# A minibinder on the C-terminal helix of Mini-ribonuclease 3

The starting design was an 82-residue minibinder that laid its β-sheet against a helix near the C-terminus of Mini-ribonuclease 3 from Thermotoga.

Target sequence: MEKLFRFEAEPEKLPPAVLAYLGDAVLELIFRSRFTGDYRMSVIHERVKEHTSKHGQAWMLENIWNLLDEREQEIVKRAMNSKAAKRHGNDPTYRKSTGFEALIGYLFLKREFDRIEELLRVVMDLESLRKKNPGGSAQE

Starting binder sequence: MLKIGEEKKISFTYEGKKIKVLVKRVSKRIFRAEVDNDKDVEAVLALFGKDYPVLVGKFNGKPVLYIKVNEEDIDIKITELQ

Folding the sequences together gives this model.
Amino acid sequence: MEKLFRFEAEPEKLPPAVLAYLGDAVLELIFRSRFTGDYRMSVIHERVKEHTSKHGQAWMLENIWNLLDEREQEIVKRAMNSKAAKRHGNDPTYRKSTGFEALIGYLFLKREFDRIEELLRVVMDLESLRKKNPGGSAQE
Amino acid sequence: MLKIGEEKKISFTYEGKKIKVLVKRVSKRIFRAEVDNDKDVEAVLALFGKDYPVLVGKFNGKPVLYIKVNEEDIDIKITELQ
Repeated sequence: MEKLFRFEAEPEKLPPAVLAYLGDAVLELIFRSRFTGDYRMSVIHERVKEHTSKHGQAWMLENIWNLLDEREQEIVKRAMNSKAAKRHGNDPTYRKSTGFEALIGYLFLKREFDRIEELLRVVMDLESLRKKNPGGSAQE
Repeated sequence: MLKIGEEKKISFTYEGKKIKVLVKRVSKRIFRAEVDNDKDVEAVLALFGKDYPVLVGKFNGKPVLYIKVNEEDIDIKITELQ
């Protein structure tokens, strides 16, 4: 499978919009694959949308921020501060979703698949807790 | 040693009090710690040190932390919590 993909030794040199564009596709593939189990198509679509919407991705970034190293935080900050991220009225939710997608695109191009898995396992574990405790919060 | 996805109840003593923790291994280097109340959060933080990334929240009234450790340290820390 990996032979079908093109990787990049220095993806930090790519425009943040390009990283986010790729990260969006990577996240979509991961969550579509994860939710193909016994669920009906309408349920699969809804659950994928929960994770690929700007609100869902902003929530993910907020809850994993302290688990990111300096390199990863810098990629997110550059993307959140990019011209592309600010075009939507400087909406903080949109900026955060762009940052999260850029992080995933960056990690994907670096072939850091284990790191993507690590971060998303935390996100999904938090979601399982949130669904069991609807009033709960993972934020400090 | 906990497998990824596995949970275990452990306890340890902190400042003369027995602290109960529900530990789940979320990834190779990240585990979740759930304690009974807010005062027990400090005990968990003291055990793992302030240099580890920690995310704190509350679920069903119980504080929850995510702690990133080096792979070798997580096995040592789990042993110390027993």

Binder V26, I30, F59 and Y66 covered a hydrophobic stripe formed by target V122, L126 and L129. Binder K24 and R32 formed salt bridges with target D125, as did binder R29 with target E118, and the binder's fourth strand ran alongside the target's tail.

All structures, and all verdicts on whether binding rose, fell or held, came from computation rather than measurement. Each step changed the binder and was compared with the parent, the best design up to then.

## The hydrophobic stripe and the tail

In step 1, I30F with F59Y was predicted to be highly detrimental to binding. Binder I30 had rested against target L67, E118 and V122, and binder F59 against target L126, L129, R130 and the tail. The variant could not be placed reliably on the target. Crowding was a possible cause, but neither change could be singled out.

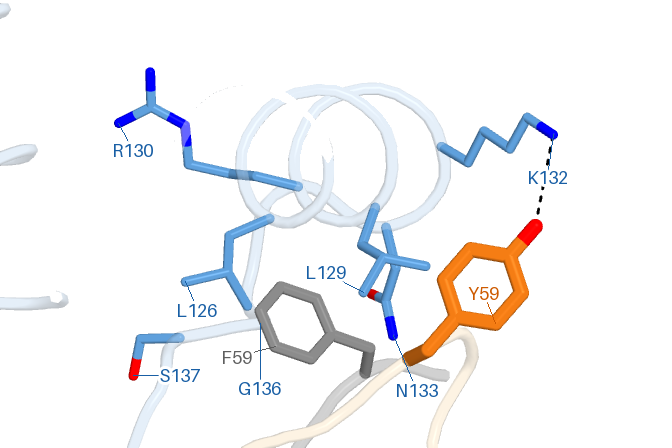
F59Y near target L126, L129, R130 and N133, with the old side chain gray, the new one orange and target residues blue. Each close-up shows one of several predicted models, with close polar atoms joined by dashes; a bond that most other predictions lack is treated as absent in the text.

In step 2, K58M was computed to preserve affinity. The lysine's backbone had hydrogen-bonded to that of target S137, whereas methionine made no lasting contact. This link to the tail apparently mattered little, and the parent stayed.

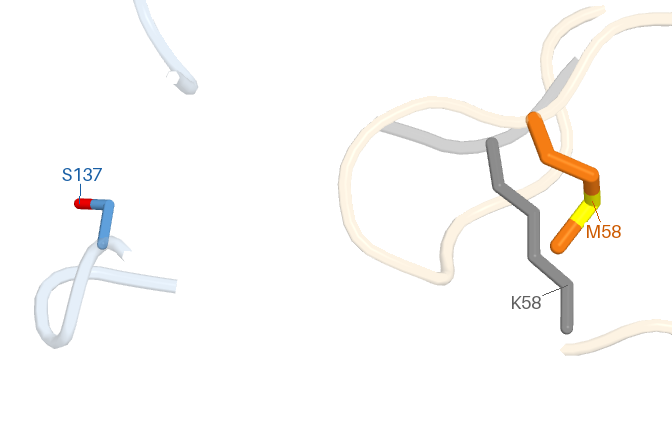
K58M beside target S137.

In step 3, predicted binding after V56I was about the same. Valine's backbone hydrogen bond to target E140 gave way to glancing contact with target A138, Q139 and E140. Again a tail contact looked dispensable, and the change was not kept.

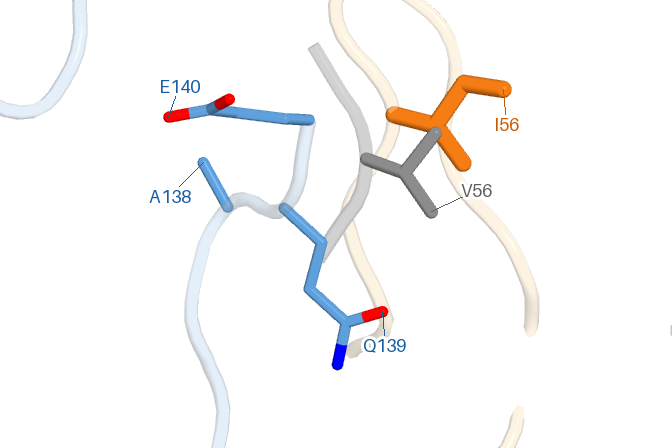
V56I beside target A138, Q139 and E140.

In step 4, I30W with P53L seemed unfavorable to binding in the model. Tryptophan kept isoleucine's neighbors and added a hydrogen bond to target E118, while leucine met target L67 more fully than proline had. Binder S27, however, shifted its packing from target E118 to R121, so the added bulk may have displaced the adjoining loop.

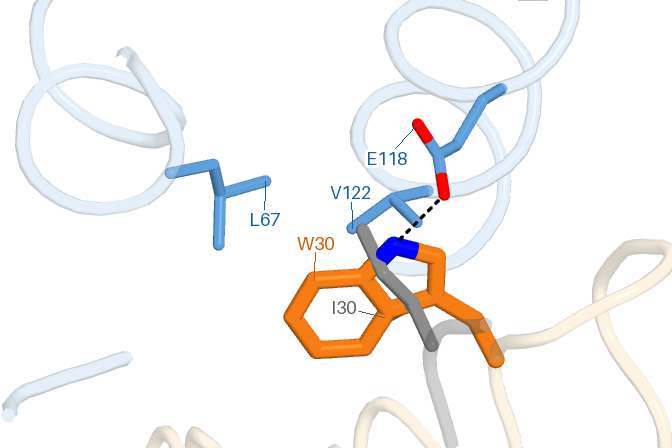
I30W among target L67, E118 and V122.

## The charged residues along the helix

In step 5, K68Q was predicted to benefit binding. Lysine had held its positive charge close to target R115. Glutamine instead hydrogen-bonded to that arginine and to the backbone of target L67, also resting against that leucine. Relief of charge repulsion was a likely reason for the gain, and this variant became the parent.

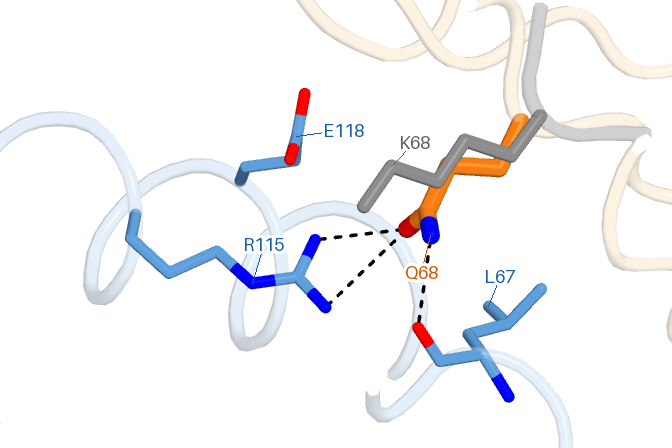
K68Q near target L67, R115 and E118.

In step 6, Y66H was computed to lower affinity. Histidine kept tyrosine's hydrogen bond to target D125 and its contacts with target V122 and L126, but no longer lay against D125. Binder Q68 also lost its packing with target L67. Tyrosine's ring probably fitted this surface better.

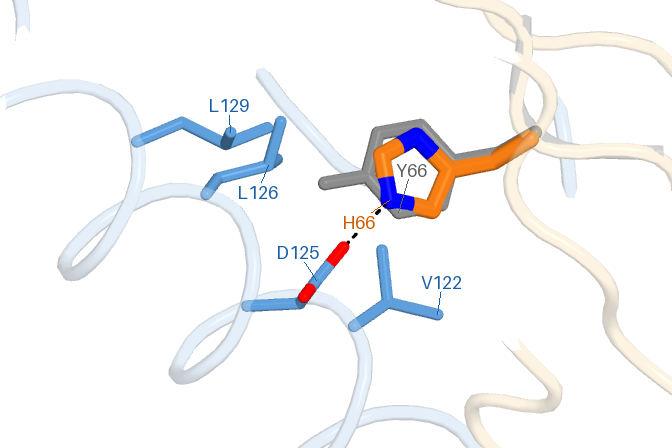
Y66H over target V122, D125, L126 and L129.

In step 7, predicted binding after V26L with V64I was much weaker. Binder V26 had spanned target R121, V122 and D125, but leucine reached only D125. Isoleucine at 64 remained marginal, like the valine before it, and binder F59 lost target L126. The larger side chains may have disturbed how the sheet sat on the helix.

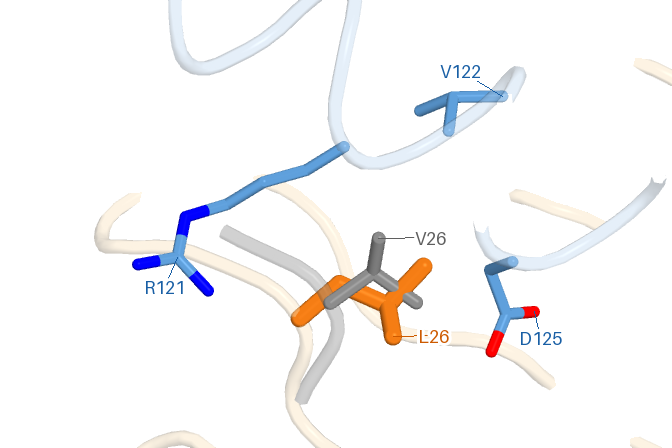
V26L beside target R121, V122 and D125.

In step 8, I4W with S27H appeared strongly unfavorable to modelled binding. Tryptophan gave up isoleucine's contact with target R121. Histidine touched target E117, E118 and R121 but lacked serine's hydrogen bond to E118, and binder V26 lost target V122.

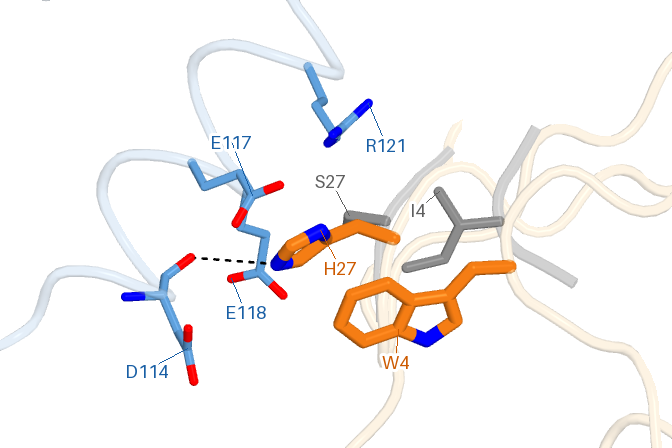
S27H and I4W near target E117, E118 and R121.

In step 9, S27V alone was predicted to be highly detrimental. Valine met target E118 and R121 without the hydrogen bond, and binder V26 again lost target V122. With position 27 isolated, the result suggested that this loop needed a small, polar side chain beside the target's charged residues.

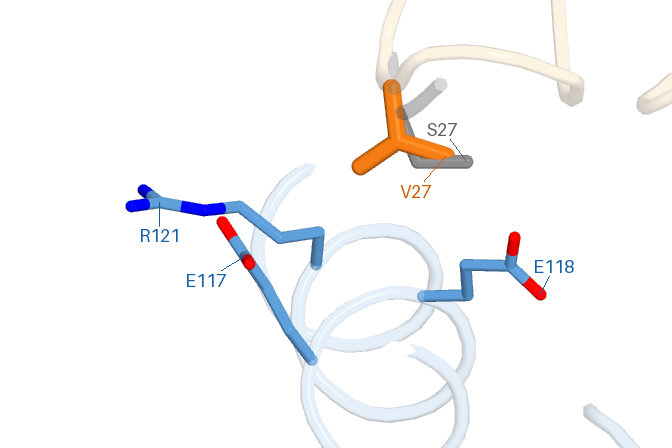
S27V near target E117, E118 and R121.

## The neighboring helix and the binder's own helices

In step 10, L55Q with F59V was computed to enhance affinity, and the pair became the new parent. Binder L55 had touched target N63 and A138. Glutamine lay along target N63, N66 and L67 and hydrogen-bonded to the backbone of target W65 and N66, something leucine's side chain cannot do. Valine kept only target L129 and R130 from phenylalanine's broad footprint.

The new hydrogen bonds were a plausible source of the gain, although the changes were not separated. Binder S27 lost its hold on target E118, and binder V26 on target V122, so those contacts were evidently not indispensable.

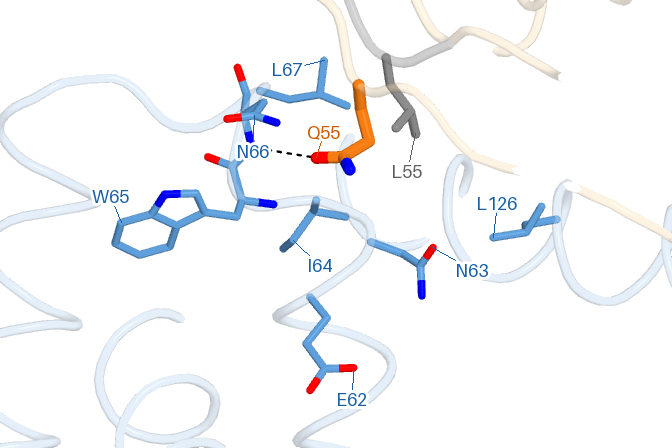
L55Q along target E62 to L67.

In step 11, predicted binding after V41A with K77F was stronger, and both changes were carried forward. These positions lay in the binder's helices and had no stable target contact before or after. The contacts did not explain the gain.

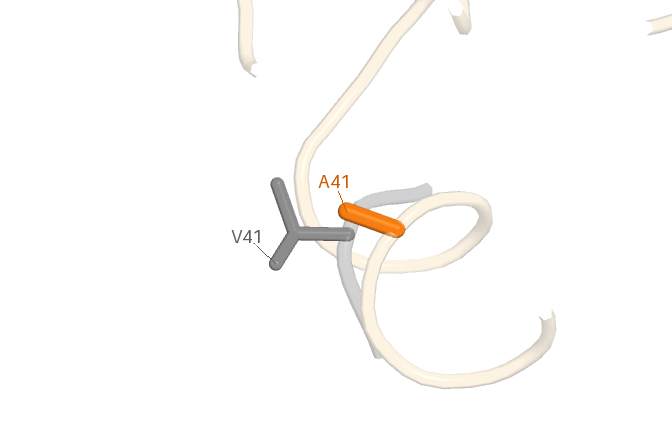
V41A, with no target residue close enough to draw.

## The polar contacts across both target helices

In step 12, Q68L seemed inconsequential for modelled binding, and glutamine stayed. Leucine gave up the hydrogen bonds to target L67 and R115, merely grazing them and E118. This supported the inference that removing lysine's charge had mattered more than gaining glutamine's hydrogen bonds.

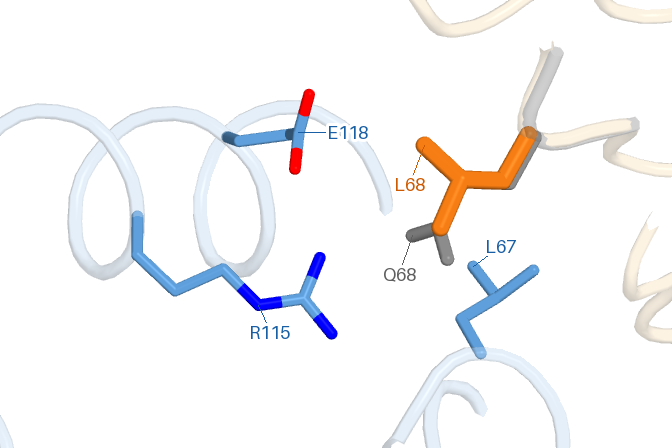
Q68L near target L67, R115 and E118.

In step 13, R32Y with G61M was predicted to be detrimental. Tyrosine kept arginine's contact with target L129 but lost both the packing and the salt bridge with target D125. Neither residue at binder position 61 engaged the target. The missing charge pair was the more obvious suspect, although replacing a loop glycine can also strain a backbone.

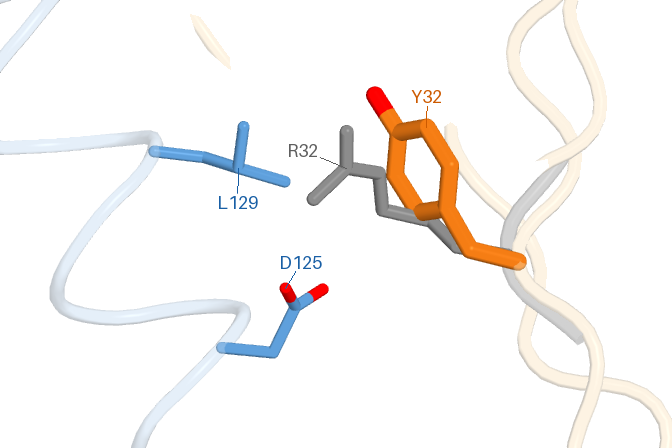
R32Y beside target D125 and L129.

In step 14, Q55D with Y66W was computed to lower affinity sharply. In the parent, binder Q55 hydrogen-bonded to the backbone of target E62, W65 and N66. Aspartate, shorter and unable to donate such bonds, touched only target L67. Tryptophan kept a hydrogen bond to target D125 but lost tyrosine's packing there and its bond to the backbone of target L126. Either change could have contributed.

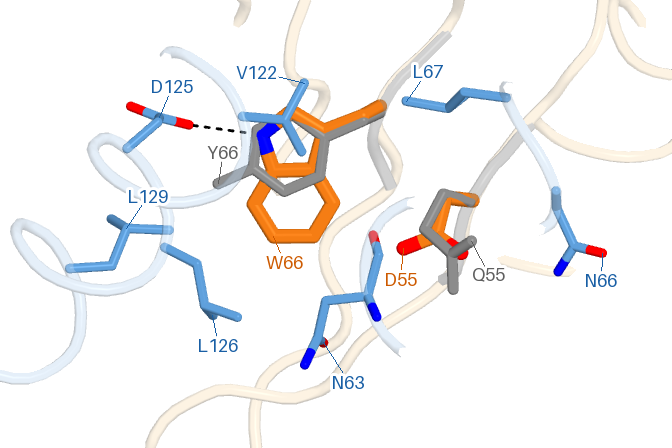
Q55D and Y66W near target N63, N66, L67, V122, D125 and L126.

In step 15, predicted binding after I30M with V54L was weaker. Methionine kept target V122 but traded E118 for L67, while binder position 54 only skimmed target N66 and L67 either way. Compact, branched isoleucine may have fitted better, though these modest shifts did not settle the cause.

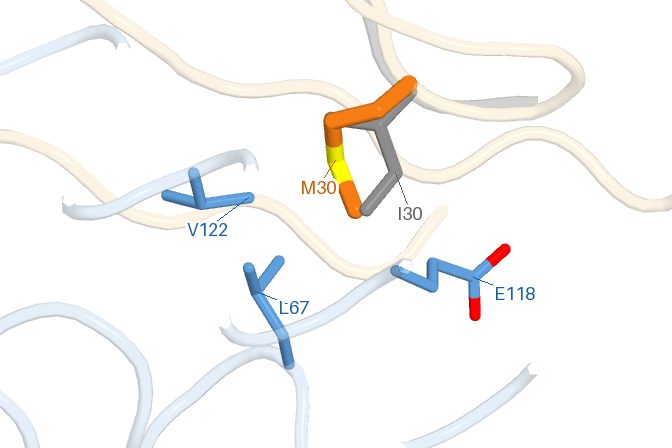
I30M among target L67, E118 and V122.

In step 16, Q55L with Q68R appeared strongly unfavorable to modelled binding. Leucine touched target N63 and L67 but made none of glutamine's backbone hydrogen bonds. Arginine brought positive charge back beside target R115. It also formed a salt bridge with target E118, but binder R29 lost its own, so the pairing was merely exchanged.

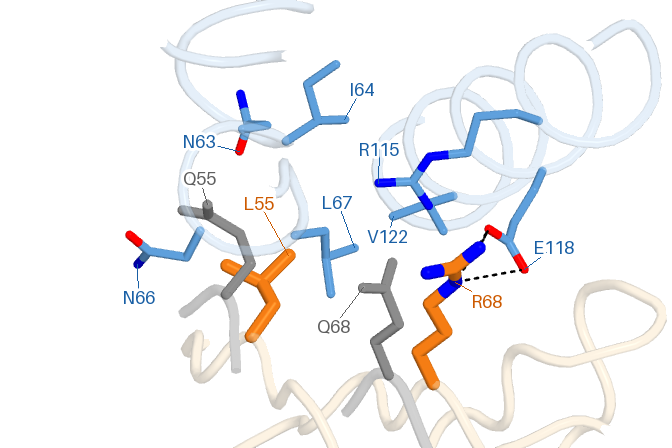
Q55L and Q68R near target N63, L67, R115 and E118.

In step 17, Q55F alone was predicted to be detrimental. Phenylalanine rested on target N63 and L67 but lost the backbone hydrogen bonds and the contacts with target I64 and N66. Like aspartate and leucine, it lacked a side-chain donor, which probably explained the preference for glutamine.

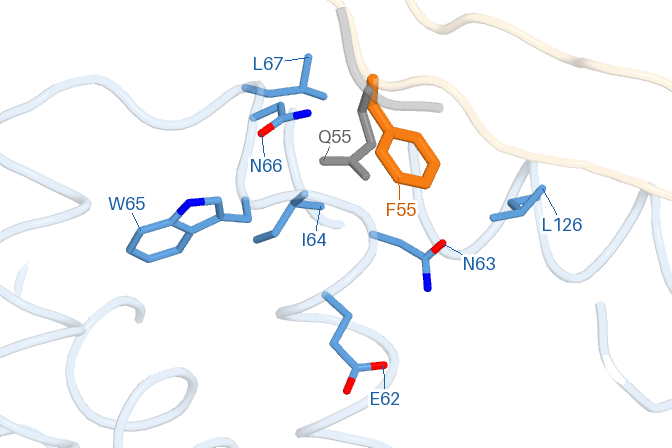
Q55F along target E62 to L67.

## The final design and the target's preferences

The best design came from step 11 and carried V41A, L55Q, F59V, K68Q and K77F. Its predicted binding was far better than that of the start, and its interface was modelled with confidence.

Final binder sequence: MLKIGEEKKISFTYEGKKIKVLVKRVSKRIFRAEVDNDKDAEAVLALFGKDYPVQVGKVNGKPVLYIQVNEEDIDIFITELQ

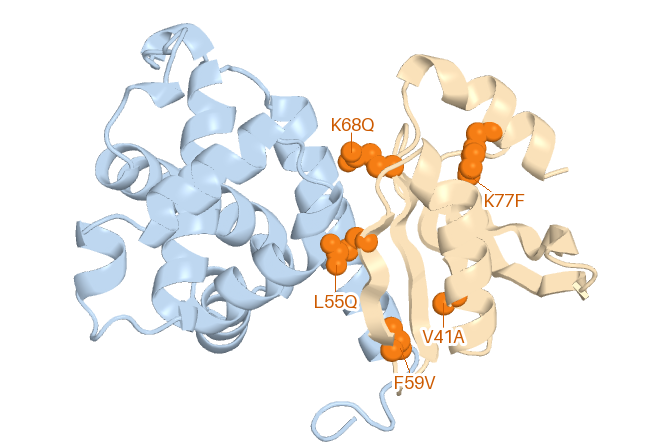
The final complex, with the target pale blue, the binder pale orange and the side chains that differ from the start as orange spheres.

The predictions favored compact hydrophobic residues at binder positions 26, 30 and 59 along the target helix, with binder Y66 covering target V122 and L126 and hydrogen-bonding to D125. They favored glutamine at binder position 55 to donate hydrogen bonds to the target backbone around E62 to N66, and an uncharged residue at binder position 68 beside target R115. Binder K24 and R32 remained paired with target D125, and binder R29 with target E118, although only R32 was ever varied.

The predictions disfavored replacing binder S27 or Y66, putting positive charge at position 68, and losing the donor at position 55. Larger residues at binder positions 26 and 30 also fared poorly, though always alongside another change. Backbone pairing with the target's tail seemed to offer little.